# Designing a minibinder against an Actinomycetes response regulatory domain-containing protein

Target sequence: MTHSQSARALRVLVYSDDAQTRAQVIGAIGSRPDPGIPPVSYIEVATAPMVFAQLDAGVIDAVIADGEATPAGGMGLAKQMKDELDPSPPVLVLLGRADDRWLADWSRADAVSVLPVDPIALPRAFVEMVGNAEL

Starting minibinder: MSDRRERRREVKQKLYSSALKLRRFDPEHRDLIIKILDELDGDDEDILDELAKAVDDGEFDEAAVKEVFESYLRKLAQ

A model of the two together, with the target as the first chain:
Amino acid sequence: MTHSQSARALRVLVYSDDAQTRAQVIGAIGSRPDPGIPPVSYIEVATAPMVFAQLDAGVIDAVIADGEATPAGGMGLAKQMKDELDPSPPVLVLLGRADDRWLADWSRADAVSVLPVDPIALPRAFVEMVGNAEL
Amino acid sequence: MSDRRERRREVKQKLYSSALKLRRFDPEHRDLIIKILDELDGDDEDILDELAKAVDDGEFDEAAVKEVFESYLRKLAQ
């Protein structure tokens, strides 16, 4: 029931091989980034195989993927998610450079934010992305 | 178990990551990267496996990875 006292928290997967990047993302967005969306619960993942394992294991409402992650970058990950999942959860890609936007477009990412983690731009892009998706 | 599907994912992810590193090498590489990415969208598993092996065999250098992909594209054009 969508009007119960609280829909469950959004389960948001944060992918990067770098723990500091994951922590900065979580810190920037927080658990209640906007009153218009449910609270956020994070699942941290350091490898691409574990991203797909988590997507197979249960509901993931959104993915934030580090485009600079190694060995598997977030843009290639987004591409594969969009190719293989129907429907795919929305994907926000963190870009190492603004000039990489054309690759985010190739990957069909739903949103982007440029690194280093921006505590204003990232939450805004995330909230807009989730607000446009049907949950 | 879908070990083959998981391996195919890993192969494609490796190739995407290797090809996308070329974006830092030279601005004129955009056309090359697009051609590589178009080939990687194909479903030819033998080609993907051969490229993954070539990239994996000690390639730590963007110039070496570039040569692997260019050599492959040249062979296709013959």

All structures and binding outcomes here are predictions drawn from modelled interfaces, not measurements.

## Design 1: Q13F/Y16F/I34V/L37N

The predicted effect of Q13F/Y16F/I34V/L37N was much weaker binding than in the starting design. On the binder's first helix, Gln13 had hydrogen-bonded to the target's Gln80 and Gly76 backbone, while Tyr16 lay against target Gly76, Lys79 and Trp106. On its second helix, Ile34 and Leu37 had covered target Trp102 and Trp106, respectively.

The variant could not be placed reliably on the target. A smaller valine and a polar asparagine may have covered the tryptophans poorly, but no mutation could be blamed individually. The starting sequence remained the working design.

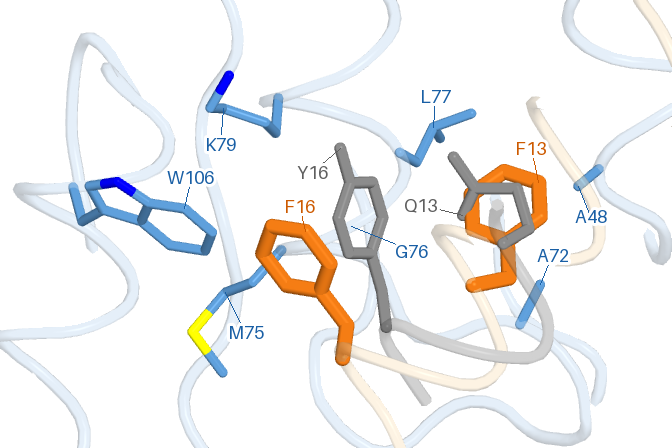
Q13F and Y16F near target Ala72, Gly76, Lys79 and Trp106, with old side chains in gray, new ones in orange and target residues in blue. These views use one predicted model apiece and draw its polar contacts as dashes; the text goes by what most predictions agree on, which may be fewer bonds.

## Design 2: L20I

The L20I variant was predicted to gain affinity for the target. Position 20, on the binder's first helix, rested against target Leu103 both before and after the mutation. Isoleucine is as large and as hydrophobic as leucine but branches closer to the backbone, so it may have fitted this nonpolar spot more snugly. The contacts alone did not account for the gain. L20I was carried into the working design.

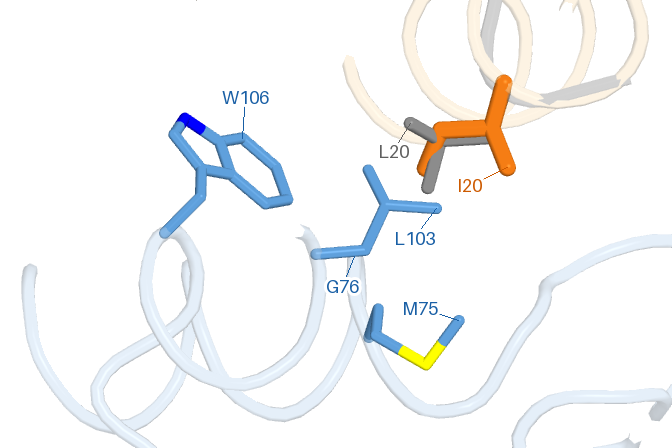
L20I beside target Met75, Gly76, Leu103 and Trp106.

## Design 3: I34L

Set against the working design, I34L was computed to bind far worse. The binder's Ile34 had touched target Trp102. Leucine kept that contact and also reached Trp106, while binder Ile20 picked up target Met75. These added contacts offered no explanation for the decline, and showed that touching more of the target need not improve a design. Isoleucine was retained.

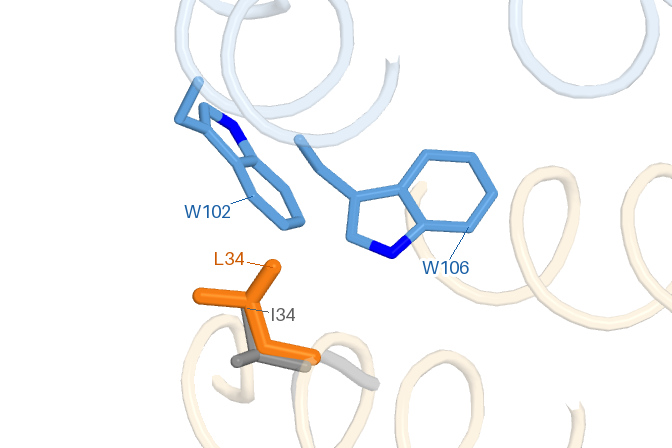
I34L beside target Trp102 and Trp106.

## Design 4: M1G/R9L/L37I/D41N

The M1G/R9L/L37I/D41N variant's engagement with the target was predicted to fade sharply, and modelling found no dependable arrangement for the complex. The binder's terminal Met1 had only grazed target Asp56. Its Arg9, however, had lain against target Phe52 and Gln80 and formed a salt bridge with Glu84. On the second helix, binder Leu37 had met target Trp106, and binder Asp41 had paired with target Lys79, although close to the like-charged Asp83.

Neutral residues at positions 9 and 41 could not maintain those salt bridges, which may have outweighed any relief from repulsion. None of the mutations was kept.

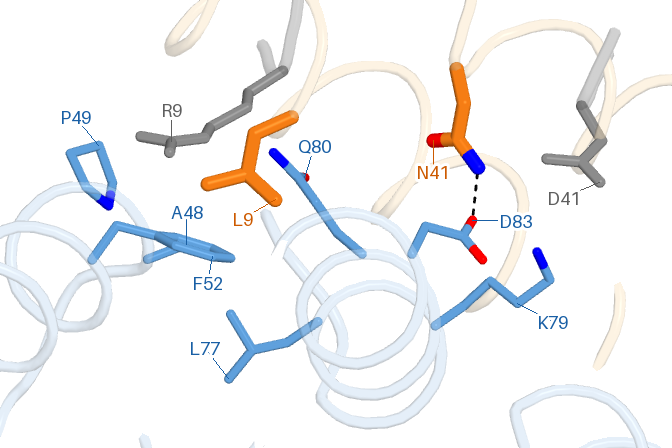
R9L and D41N near target Phe52, Lys79, Gln80 and Asp83.

## Design 5: Y16R/R30L/I34Y/L37Y

With Y16R/R30L/I34Y/L37Y, recognition of the target was expected to deteriorate severely. In the working design, binder Tyr16 lay across target Gly76, Lys79, Gln80 and Trp106. Binder Arg30 formed a salt bridge with target Asp99 and leaned on Trp102, while binder Ile34 and Leu37 covered Trp102 and Trp106.

No trustworthy complex emerged. The mutations replaced a ring with a positive charge near target Lys79, removed the partner of Asp99 and added bulk beside the tryptophans. Any of these could have contributed, and all were discarded.

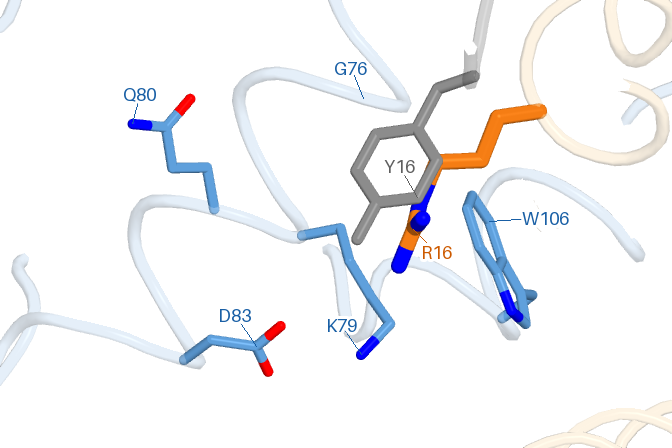
Y16R near target Gly76, Lys79, Gln80, Asp83 and Trp106.

## Design 6: R9W/R24N/R30W/D38I

The computed consequence of R9W/R24N/R30W/D38I was a large loss of binding strength, with the binder's placement left uncertain. Binder Arg24 and Asp38 had merely brushed target Glu68 and Trp106, respectively. The more plausible cause lay with binder Arg9 and Arg30, the partners of target Glu84 and Asp99. Tryptophan offers a broad packing surface but cannot replace arginine's charge. The working design stayed as it was.

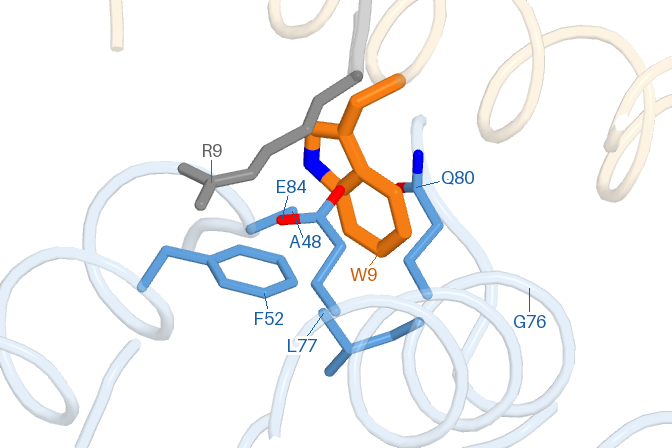
R9W near target Phe52, Gln80 and Glu84, with the variant laid onto the earlier design's pose.

## Design 7: R9L

The R9L variant was predicted to lose much of its affinity. Whereas the binder's arginine had reached target Phe52, Gln80 and Glu84, the shorter leucine made only glancing contact with the last two. The salt bridge disappeared, and a new hydrogen bond from binder Asp38 to target Trp106 did not make up the loss.

Arginine apparently suited this site by combining a long chain for packing with a charged tip. This mutation alone could have accounted for the large decline in Design 4. Arg9 was retained.

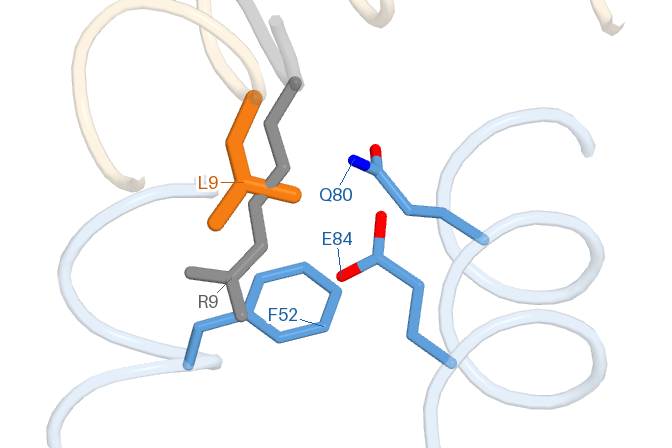
R9L beside target Phe52, Gln80 and Glu84.

## Design 8: Y16K/S17N/R23L/R30H

Relative to the working design, Y16K/S17N/R23L/R30H ranked far lower in predicted binding and had no well-defined bound position. Binder Ser17 had hydrogen-bonded to the backbone of target Pro71. Binder Arg23 had formed salt bridges with target Glu68 and Asp100, along with a backbone hydrogen bond to the like-charged Arg97.

Leucine at 23 and a mostly neutral histidine at 30 would have left the target's acidic loops poorly matched, and lysine at 16 removed the ring beside target Trp106. These effects could not be separated, and the set was dropped.

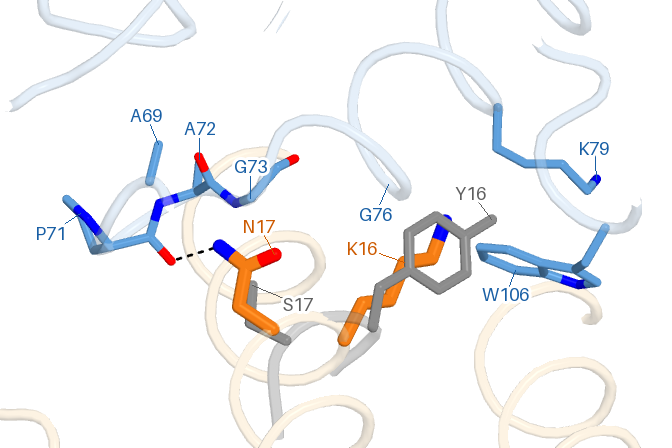
S17N and Y16K near target Pro71, Gly73, Gly76, Lys79 and Trp106.

## Design 9: R30V

The R30V variant's modelled hold on the target weakened greatly. Valine on the binder's second helix still touched target Trp102 but could not form the salt bridge with Asp99. The interface also shifted. Binder Ile33 lost target Trp102 and binder Gln13 lost its hydrogen bond to target Gln80, while binder Ile20 and Arg23 gained contact with target Trp106 and Leu103, respectively.

Hydrophobic contact alone therefore seemed insufficient at position 30, where arginine's reach and charge may have helped to seat the helix. Arg30 was kept.

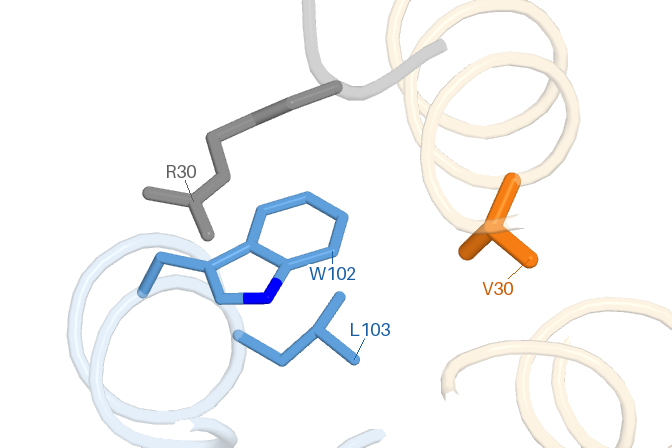
R30V beside target Trp102 and Leu103, with the old binder laid onto the new pose.

## Design 10: Y16I

Introducing Y16I was expected to impair recognition severely. The binder's tyrosine had spanned target Gly76, Lys79, Gln80 and Trp106, and with isoleucine the complex could no longer be modelled with confidence. Glycine has no side chain and leaves a shallow surface on which a flat ring can lie. A short, branched side chain probably could not cover that surface and reach Trp106 as well. The mutation was not adopted.

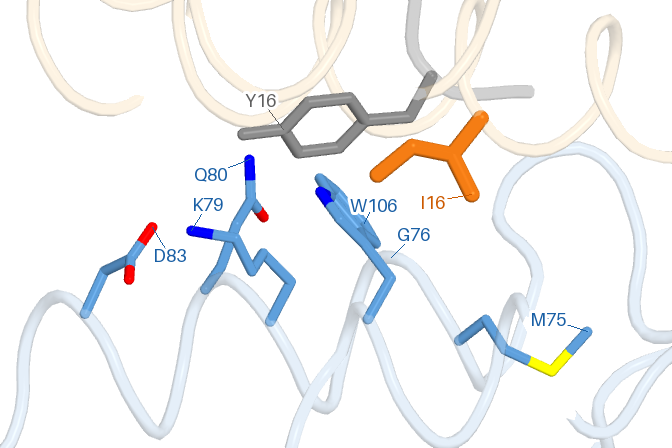
Y16I near target Gly76, Lys79, Gln80 and Trp106.

## Design 11: R5F/Q13L/Y16F/E59Q

The predicted effect of R5F/Q13L/Y16F/E59Q was stronger binding. At binder position 13, leucine gave up glutamine's hydrogen bonds and nestled against target Ala72 and Gly76, a small nonpolar patch suited to an aliphatic side chain. Binder Phe16 kept the ring contact with target Gly76 and Trp106, though not with Lys79 or Gln80. Binder Arg5 had only skimmed target Glu84, and neither Phe5 nor the loop residue at 59 made lasting contact.

Elsewhere, binder Lys12 now hydrogen-bonded to target Gln80, binder Lys14 met target Pro71, and binder Ile34 reached target Trp106. No single mutation could be credited, but the tyrosine hydroxyl was dispensable in this setting, suggesting that Y16F had not been the main problem in Design 1. All four mutations entered the working design.

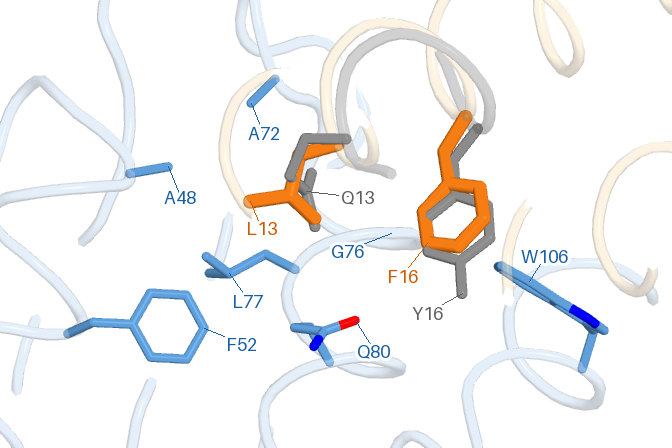
Q13L and Y16F near target Ala72, Gly76, Gln80 and Trp106.

## Design 12: R24L

The R24L variant was predicted to suffer a large drop in affinity. In the updated working design, Arg24 on the binder's first helix formed a salt bridge with target Glu68. Leucine lost that pairing and only grazed target Arg97. Binder Lys12 also lost its hydrogen bond to target Gln80, which binder Leu13 now touched. A nonpolar side chain seemed a poor match for this charged edge of the site, and Arg24 stayed.

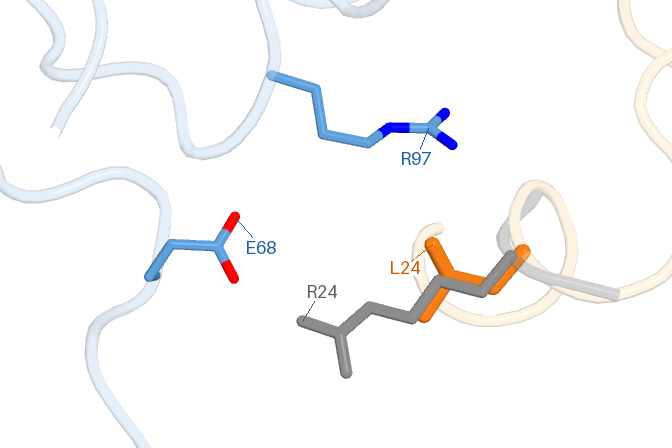
R24L beside target Glu68 and Arg97.

## Design 13: D61N

Compared with the working design, D61N came out far worse in computed binding. Position 61 lay in a binder loop, and neither aspartate nor asparagine made persistent contact with the target. As in Design 12, target Gln80 lost its hydrogen bond with binder Lys12 and gained contact with binder Leu13. The contacts did not explain so large an effect from a remote mutation. Asp61 was retained.

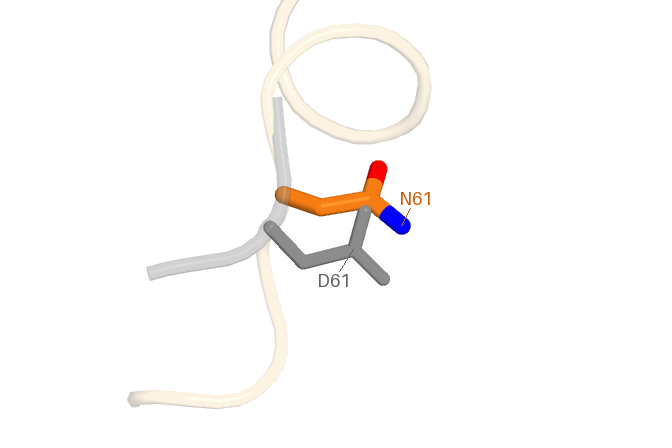
D61N, with no target residue close enough to be drawn.

## Design 14: R9K/I20E/R30N/L37E

The R9K/I20E/R30N/L37E variant was expected to engage the target much more weakly, and no reliable complex was obtained. Glutamates replaced the binder residues that had packed against target Leu103 and Trp106, where burying a charge would be costly. Asparagine at binder position 30 could not form the salt bridge with target Asp99. Lysine preserved the charge at position 9, but whether it could stand in for arginine remained unresolved. The mutations were set aside.

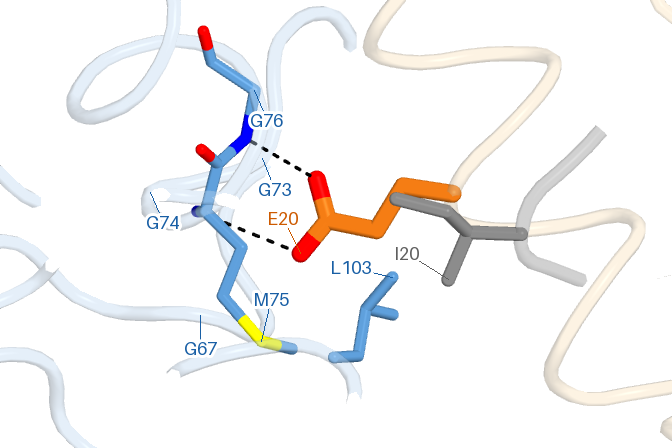
I20E near target Gly73, Met75, Gly76 and Leu103.

## Design 15: K12Y/L13E/I20F/I33V

With K12Y/L13E/I20F/I33V in place, recognition was predicted to decline steeply, and the binding geometry was uncertain. Binder Lys12 had hydrogen-bonded to target Gln80, while binder Leu13 had rested on target Ala72 and Gly76. Glutamate may have been too polar for that patch. Phenylalanine could have crowded the spot beside target Leu103 that binder Ile20 had filled, and valine may have fallen short of target Trp102, which binder Ile33 had reached. None was tested alone or carried forward.

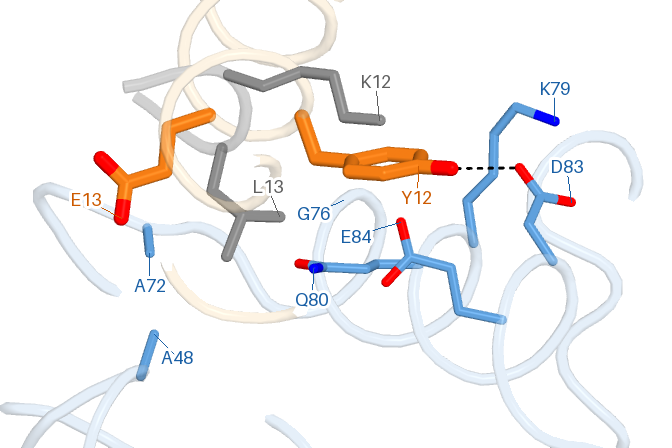
L13E and K12Y near target Ala72, Gly76, Lys79, Gln80 and Glu84.

## Design 16: G42I

The expected result of G42I was far weaker binding. Gly42, on the binder's second helix, had no sustained contact with the target, yet the isoleucine variant could not be docked convincingly. Glycine tolerates tight spaces and backbone angles that isoleucine does not, so the mutation may have disturbed the binder's own fold next to its Asp41. Glycine was kept.

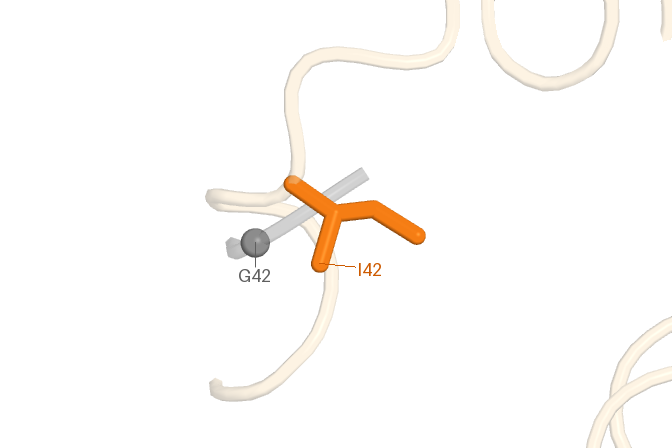
G42I, with the variant laid onto the earlier design's pose and no target residue close enough to be drawn.

## Design 17: S17D

The S17D variant was computed to lose affinity by a wide margin. Ser17, on the binder's first helix, had hydrogen-bonded to the backbone of target Pro71 and Gly73. Aspartate still touched Pro71 but lost those bonds. Target Gln80 also exchanged its packing against binder Arg9 for contact with binder Leu13 and Phe16. Serine's small hydroxyl can both donate and accept hydrogen bonds, and probably suited this loop better than a larger carboxylate that normally only accepts them. Ser17 remained.

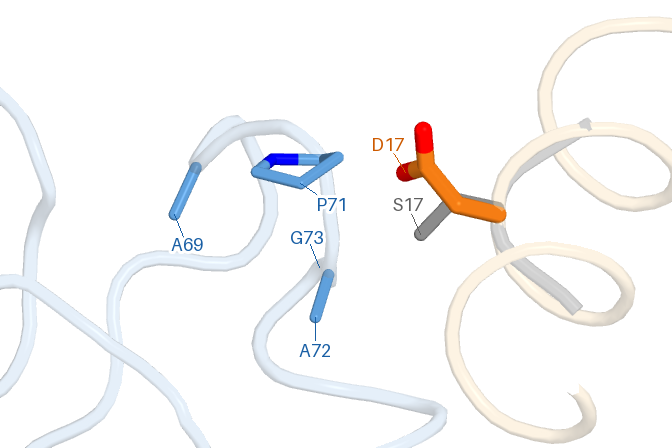
S17D beside target Ala69, Pro71, Ala72 and Gly73.

## What the predictions favor against this target

Design 11 was the best overall, carrying R5F/Q13L/Y16F/L20I/E59Q relative to the start. Its predicted binding was far better than that of the starting design, and its interface was modelled with confidence.

Final minibinder: MSDRFERRREVKLKLFSSAIKLRRFDPEHRDLIIKILDELDGDDEDILDELAKAVDDGQFDEAAVKEVFESYLRKLAQ

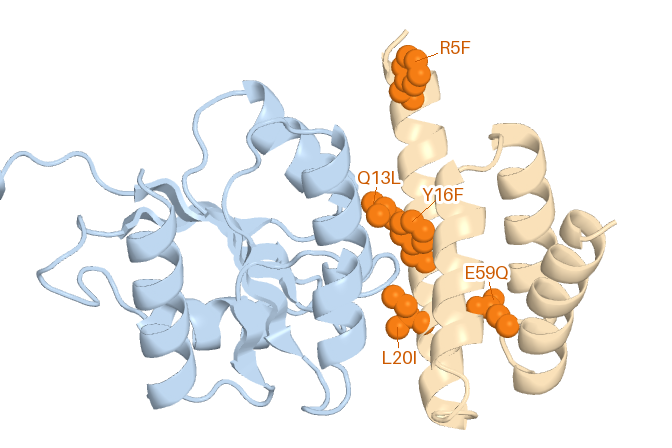
The whole final complex, with the target in pale blue, the binder in pale orange and the side chains that differ from the start as orange spheres.

The predictions favored a hydrophobic center built from the binder's first two helices. This called for an aromatic ring at 16 against target Gly76 and Trp106, and for isoleucine at 20 against target Leu103. Binder Ile33, Ile34 and Leu37 covered the target's tryptophans, with isoleucine clearly preferred to leucine at 34. Leucine at 13 fitted target Ala72 and Gly76, although it was tested only alongside other mutations.

Around this center, the predictions favored binder arginines at 9, 24 and 30, facing target Glu84, Glu68 and Asp99, respectively, and a small hydroxyl at 17 for the backbone of the target's Pro71 loop. Binder Arg23 paired with target Glu68 and Asp100, and binder Asp41 with target Lys79, but neither was tested in isolation.

The models argued against exchanging the binder's interface arginines for hydrophobic residues, removing the ring at 16 or placing a negative charge at 17. Charges within the hydrophobic center also appeared unfavorable, on evidence from combined mutations only. Binder Gly42 and Asp61 were best left alone, even though neither made steady contact with the target.